Side-chain replacements in a minibinder against an Ead/Ea22-like protein

The target was an Ead/Ea22-like family protein from Enterobacteriaceae.

Target sequence: MTEKEQRTALRDEAAALLEQAEALLTELTDGYTEEKDGTFSACHPHNGFASVIRQISSLRKPLARAKV

Starting binder sequence: SIIKLLVRIYVRILKIGDPELQERFASILRRLAKLFFLYFGPGEEDEPEATEKVEKAVEELLRFASILANAKPSPEEAEEAFEEALREWFEQQ

Structure prediction before any mutation:
């Protein structure tokens, strides 16, 4: 496999894995979100994980644009 | 597992060789490690030394992943070696 073909495969695989990781993290942390009277704890783990999930989602475009 | 997915992503990002992607994903891994420690670890987030220990361990693992990605010819071999190192790391915690 050529160097370009290798990097293209790595990019495509990483993109698919990012989607899986985002979905899995959302699933794993969904149970930490409660619909309460609009009250939200600052220490609730969902806030920290939601921010990280958004960071993962934000990598999709930079990854797709990565030079191979 | 989520850890396996993260390892597979990071190894591929390292082999792509894009420094911006590497740094952005490493930042994500650092944050996840702290969150996992905070909510699923031994419950010692109040101890400054414990947080420092986690941060040092994460940096060591990221450095090791970089070494493995460069040393192994395939991403699968690199991710298997890194998963083994992570398993050992968790056993020491």
């Amino acid at each position: 496999m050529t160097e370009k073909e290798q990097r293209t495969a790595l990019r495509d695989e990483a993109a698919a894995l990012l989607e899986q990781a985002e979905a899995l993290l959302t699933e794993l942390t969904d149970g930490y979100t409660e619909e309460k009277d609009g009250t939200f704890s600052a220490c609730h783990p969902h806030n920290g994980f939601a921010s990280v999930i958004r960071q993962i989602s934000s990598l999709r475009k930079p990854l797709a644009r990565a030079k191979v | 597992s989520i850890i396996k997915l993260l390892v597979r992503i990071y190894v591929r990002i390292l082999k792509i060789g894009d420094p911006e992607l590497q740094e952005r994903f490493a930042s994500i891994l650092r944050r996840l490690a702290k969150l996992f420690f905070l909510y699923f670890g031994p419950g010692e987030e109040d101890e400054p030394e414990a947080t420092e220990k986690v941060e040092k361990a994460v940096e060591e693992l990221l450095r090791f992943a970089s070494i493995l990605a460069n040393a192994k010819p395939s991403p699968e071999e690199a991710e298997e070696a890194f998963e083994e190192a992570l398993r050992e790391w968790f056993e020491q915690q």

All structures and binding outcomes described here were computed, and none was measured.

The first candidate changed binder isoleucine 9 to glutamine and isoleucine 28 to glutamine. It was a far poorer predicted binder and could not be placed reliably on the target. Ile9 had rested on target Leu17 and Leu18, and Ile28 on target Gln55, Ile56 and Leu59. Burying polar amides against such largely hydrophobic surfaces was probably costly. The starting design remained the template.

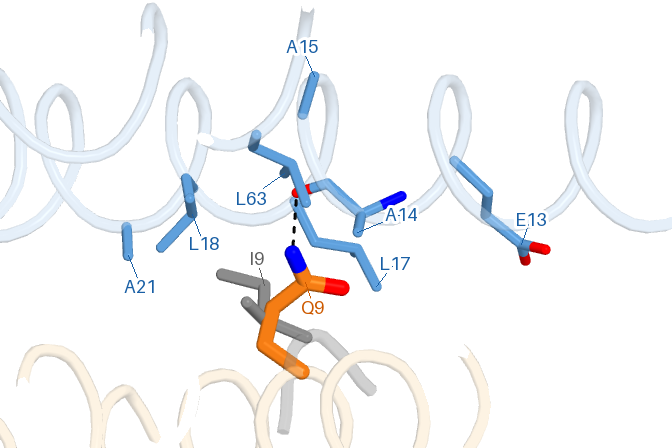
Isoleucine 9 to glutamine, with the old side chain gray, the new one orange, and target residues including Leu17 and Leu18 blue. Only one of the repeated predictions is pictured each time, with dashes for its possible hydrogen bonds; the description keeps to bonds found in a majority of the models.

Changing isoleucine 2 to valine and leucine 35 to tyrosine was predicted to weaken binding. The shorter valine kept target Leu24 and Leu25 but no longer reached Ala21, while the tyrosine traded target Phe49 for Val52. Binder Leu32 also lost target Leu25, so looser hydrophobic packing may have been responsible.

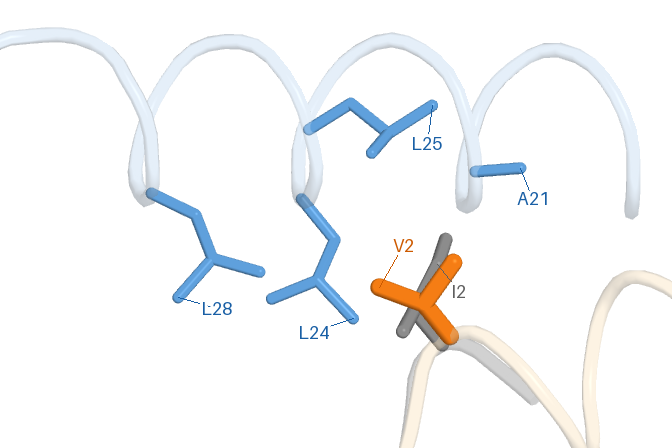
Isoleucine 2 to valine, beside target Ala21, Leu24 and Leu25.

The next candidate combined arginine 24 to glutamine, leucine 35 to asparagine and proline 75 to arginine, and was disfavored by the calculation. Asn35 gained a hydrogen bond to the backbone of target Gly48, but position 24 lost its bond to target Ser58. Arg75 gave up the proline's contact with target Leu10 for a salt bridge to target Glu3, perhaps offset by repulsion from target Arg7.

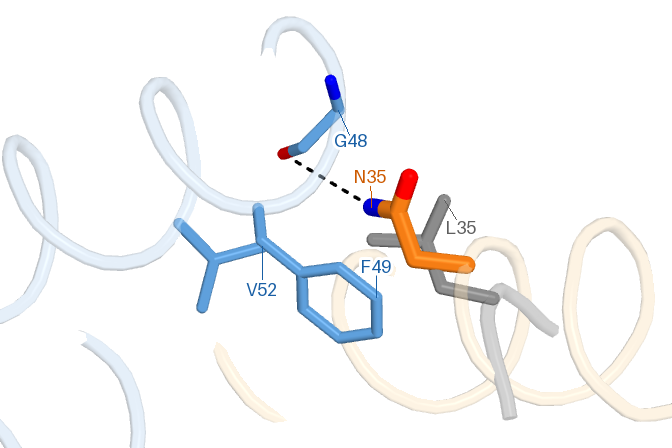
Leucine 35 to asparagine, beside target Gly48, Phe49 and Val52.

With isoleucine 9 to leucine, arginine 31 to threonine and leucine 35 to serine, the modelled interface deteriorated sharply, leaving no dependable structure. Arg31 had hydrogen-bonded to target Ser51 and Gln55, and Leu35 had covered target Gly48 and Phe49. Shortening both may have removed too much support, although the altered branching at position 9 could also have mattered.

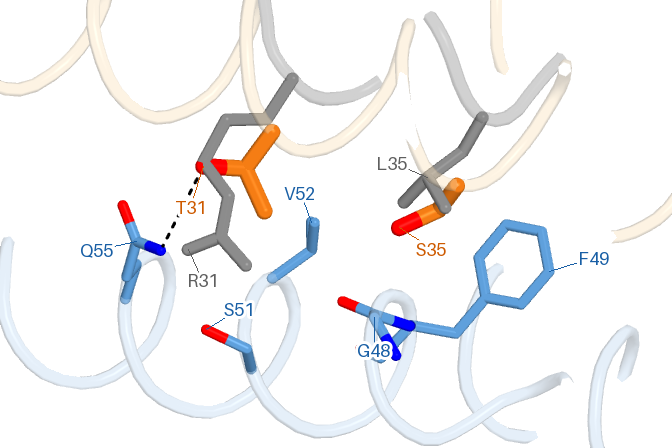
Arginine 31 to threonine and leucine 35 to serine, near target Gly48, Phe49, Ser51 and Gln55.

Arginine 12 to methionine, paired with phenylalanine 36 to methionine, was expected to reduce affinity greatly. The binding geometry became uncertain. Arg12 had lain along target Leu10, Ala14 and Leu17 and formed a salt bridge with Glu13, which neutral methionine cannot do. The other replacement removed a ring from beside target Phe49.

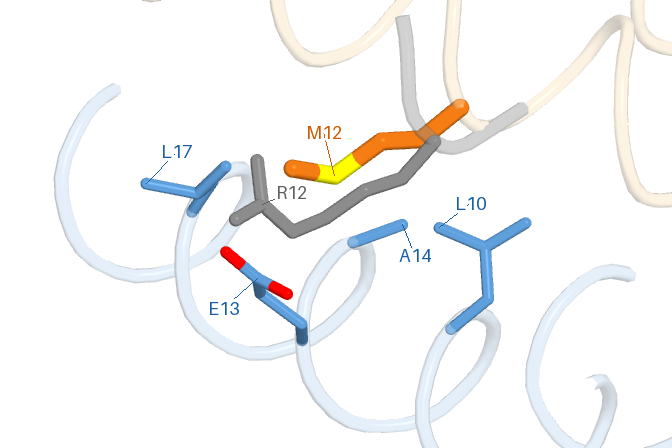
Arginine 12 to methionine, with target Leu10, Glu13, Ala14 and Leu17.

Isoleucine 2 to leucine and arginine 8 to phenylalanine came next. The calculation strongly disfavored the pair and gave no convincing complex. Ile2 had fitted against target Ala21, Leu24 and Leu25, and Arg8 against target Leu17. Both new side chains were hydrophobic, which suggests that shape or charge mattered as well as greasiness.

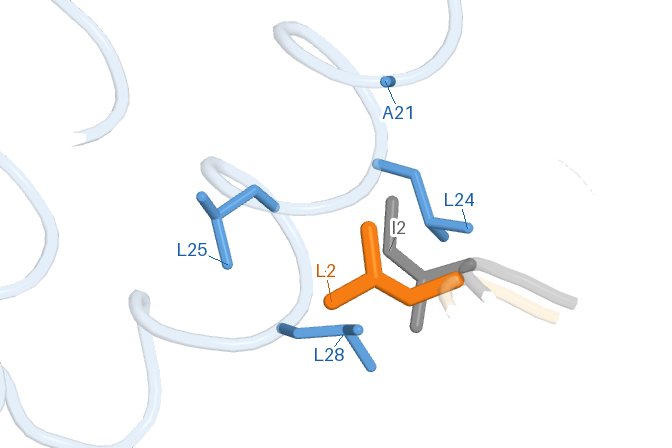
Isoleucine 2 to leucine, facing target Ala21, Leu24, Leu25 and Leu28.

Changing isoleucine 16 to leucine and leucine 35 to asparagine was predicted to strengthen binding. Leu16 retained target Leu10 and Arg11 and added both packing and a backbone hydrogen bond with target Arg7. Asn35 stayed against target Gly48 and Phe49. The new hold on Arg7 may have outweighed contacts lost by binder Arg31, though neither replacement was tested alone. Both entered the template.

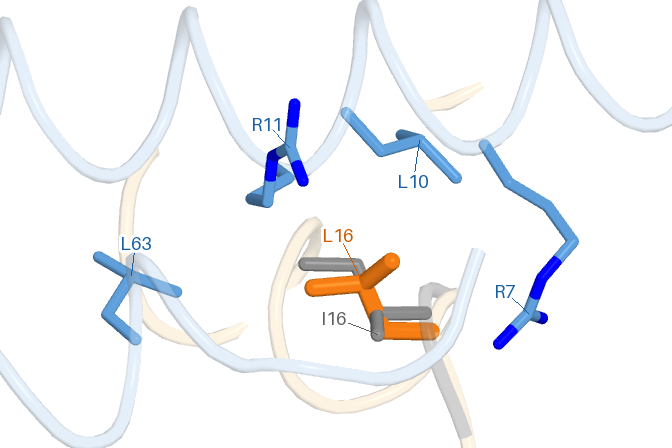
Isoleucine 16 to leucine, near target Arg7, Leu10 and Arg11.

A candidate carrying leucine 16 to tyrosine, phenylalanine 40 to tryptophan and proline 75 to tryptophan was a much poorer predicted binder, with no trustworthy placement. Leu16 and Pro75 had both touched target Leu10, while Phe40 had only grazed target Tyr32. All three side chains grew, so crowding was a plausible cause.

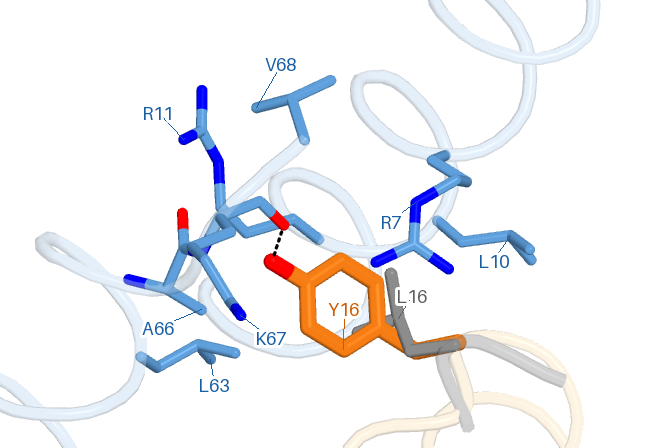
Leucine 16 to tyrosine, with target Arg7, Leu10, Arg11 and Leu63.

After serine 27 to threonine, leucine 32 to phenylalanine and phenylalanine 36 to valine, the modelled interface improved. Phe32 lost the leucine's contacts with target Leu25 and Val52 but, like Val36, met target Phe49. Moving the ring one helical turn may have suited that aromatic partner. Binder Thr27 brushed target Gln55, and binder Asn35 gained a hydrogen bond to the backbone of target Gly48. The individual effects could not be separated, and all three replacements were carried forward.

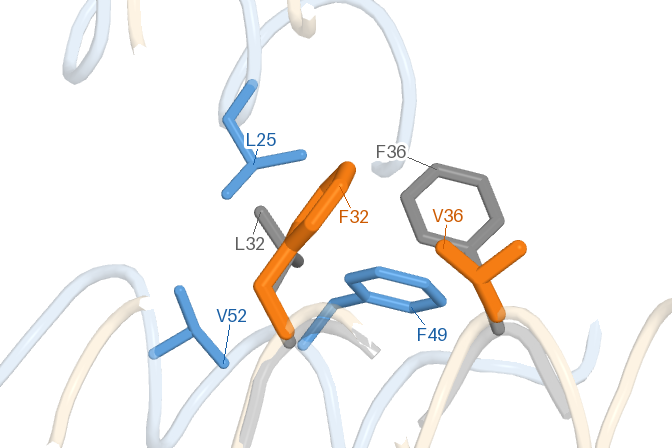
Leucine 32 to phenylalanine and phenylalanine 36 to valine, with target Leu25, Phe49 and Val52.

Isoleucine 9 to alanine, arginine 31 to asparagine and tyrosine 39 to asparagine were together expected to reduce affinity. Ala9 still touched target Leu17 and Leu18, though alanine offers much less surface to bury. Asn31 kept a hydrogen bond to target Gln55 but lost Val52. Asn39 kept target Pro45 but lost His44 and the bond to the Ala42 backbone.

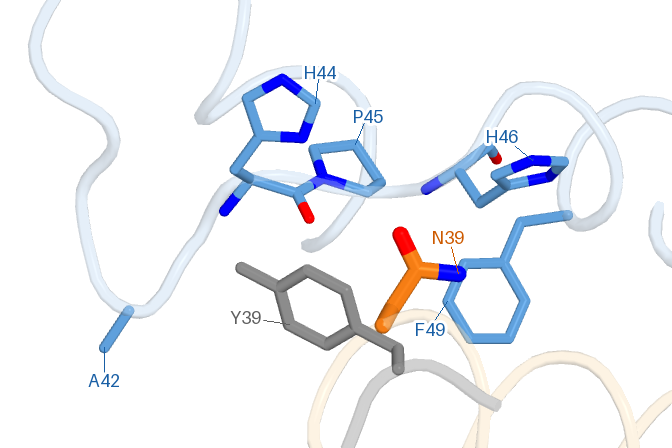
Tyrosine 39 to asparagine, beside target Ala42, His44 and Pro45.

The pairing of glutamate 47 to proline with proline 75 to arginine was strongly disfavored by the calculation, and its bound position was unresolved. Glu47 lay in a binder loop without lasting target contact, where proline might have restricted the backbone. Arg75 displaced a nonpolar partner of target Leu10, as in an earlier disfavored candidate.

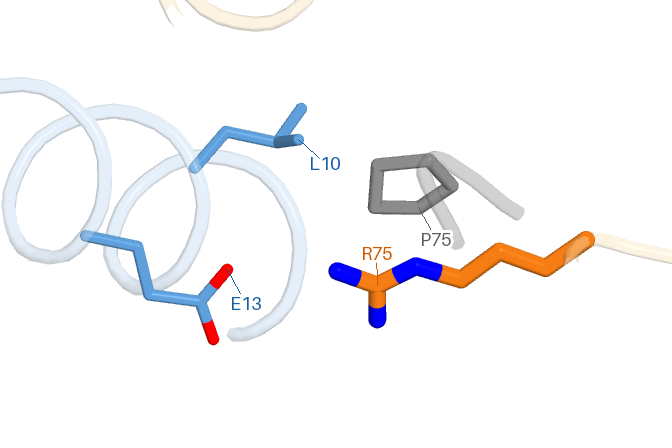
Proline 75 to arginine, near target Leu10 and Glu13.

Changing proline 73 to valine and tryptophan 89 to leucine gave a poorer predicted binder. Neither position consistently touched the target before or after, so direct contacts did not explain the result. Binder Pro75 did lose target Leu10, possibly through a shift in the binder's fourth helix.

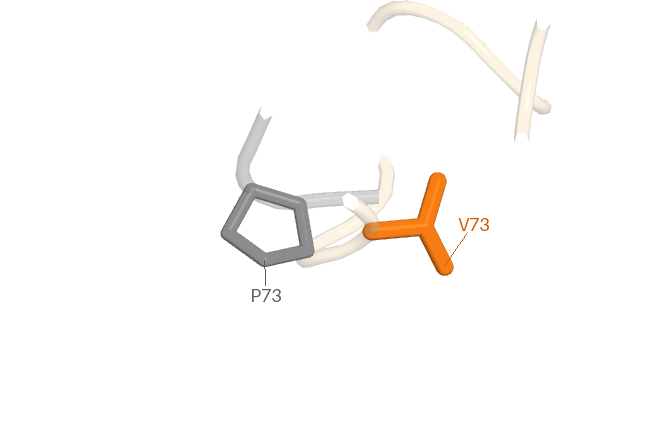
Proline 73 to valine, with no target residue near enough to be shown.

With arginine 24 to glutamine and phenylalanine 25 to methionine, the modelled interface deteriorated. Both new residues still met target Leu59, but Gln24 lacked the hydrogen bond to target Ser58, and Met25 did not reach target Leu18. The phenylalanine ring had spanned two target helices, a role that flexible methionine apparently filled less well.

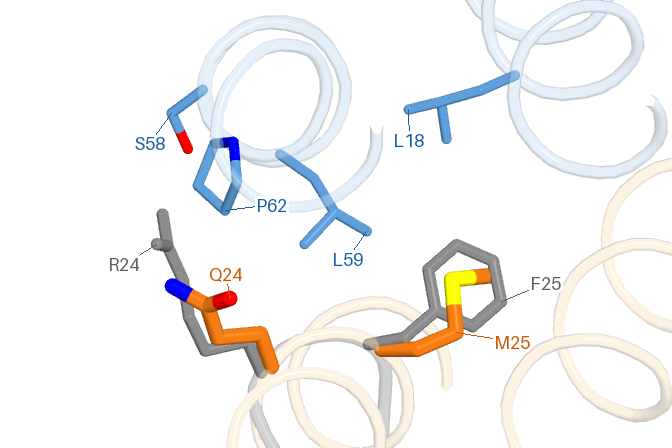
Arginine 24 to glutamine and phenylalanine 25 to methionine, with target Leu18, Ser58 and Leu59.

Another candidate brought together arginine 24 to glutamine, arginine 31 to asparagine and tyrosine 39 to asparagine. Predicted binding was essentially unchanged, and the template was retained. Hydrogen bonds to target Ser58 and Ala42 disappeared, but Asn31 bonded to target Ser51 and Gln55, perhaps compensating. This tolerance pointed to Ala9 and Met25 as the likelier liabilities in the earlier combinations containing them.

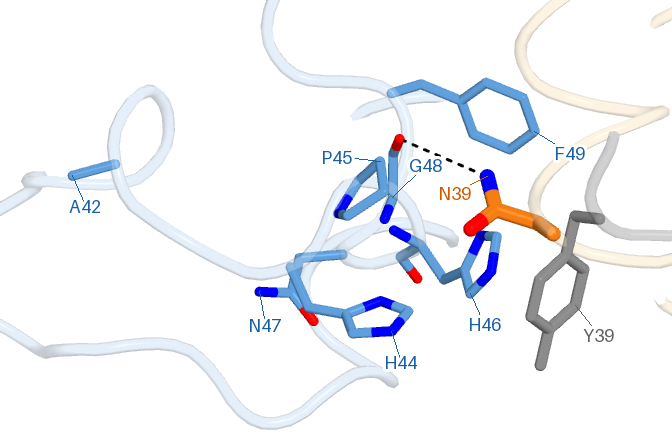
Tyrosine 39 to asparagine, near target Ala42, Pro45, Gly48 and Phe49.

Serine 1 to phenylalanine with isoleucine 2 to tryptophan was predicted to weaken binding severely, and no credible bound arrangement emerged. Ser1 had only skimmed target Leu24, whereas Ile2 had nestled among target Ala21, Leu24, Leu25 and Leu28. Two large rings were probably difficult to accommodate there.

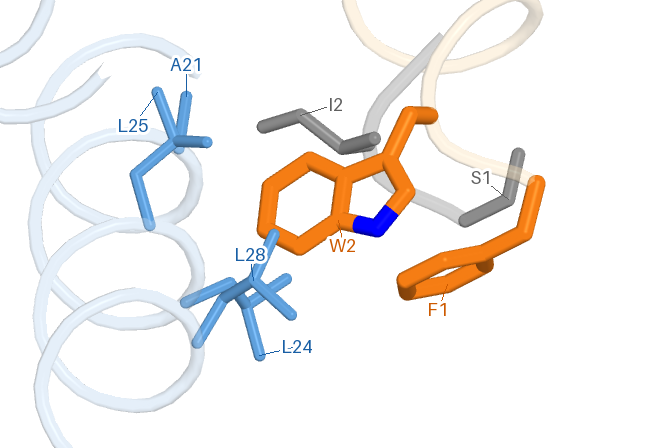
Serine 1 to phenylalanine and isoleucine 2 to tryptophan, beside target Ala21, Leu24, Leu25 and Leu28.

Changing leucine 21 to phenylalanine and valine 36 to alanine left expected affinity about the same. Phe21 kept target Leu59, Pro62 and Leu63 and extended to Ala66, while Ala36 nearly lost touch with target Phe49. A gain and a loss may have cancelled, or both may have been minor. Neither replacement was kept.

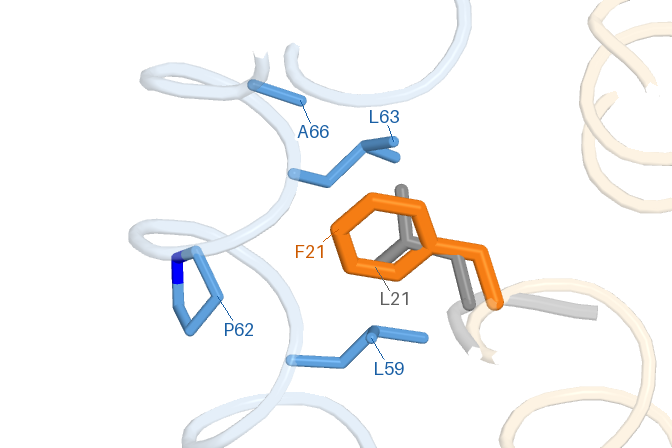
Leucine 21 to phenylalanine, with target Leu59, Pro62, Leu63 and Ala66.

The best design overall was the template carrying Leu16, Thr27, Phe32, Asn35 and Val36. It was a far better predicted binder than the starting design, and its interface was modelled with confidence.

Final binder sequence: SIIKLLVRIYVRILKLGDPELQERFATILRRFAKNVFLYFGPGEEDEPEATEKVEKAVEELLRFASILANAKPSPEEAEEAFEEALREWFEQQ

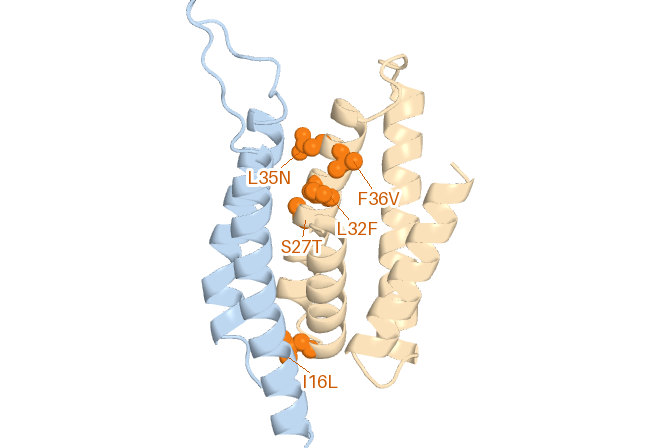
The final complex, with the target pale blue, the binder pale orange, and side chains that differ from the start as orange spheres.

Against this target, the predictions favor two binder helices presenting a closely fitted hydrophobic face. The first uses aliphatic Ile2, Leu5 and Ile9 against the target stretch from Leu17 to Leu28, with Arg12 pairing with target Glu13 and Leu16 reaching target Arg7. The second uses Leu21, aromatic Phe25 and Ile28 along the target surface from Ile56 to Leu63. Around target Phe49, the favored combination is a ring at binder position 32, a smaller hydrophobic residue at 36, and an asparagine at 35 bonding to the target backbone.

Binder positions 24, 31 and 39 appear more forgiving, since together they accepted neutral amides. The calculations argue against polar residues at 9 and 28, trimming 9 or 25, reshaping Ile2, removing the charge at 12, adding large rings at 1, 8 or 16, and disturbing Pro75 or its surroundings. Each of these cautions rests on replacements made in combination.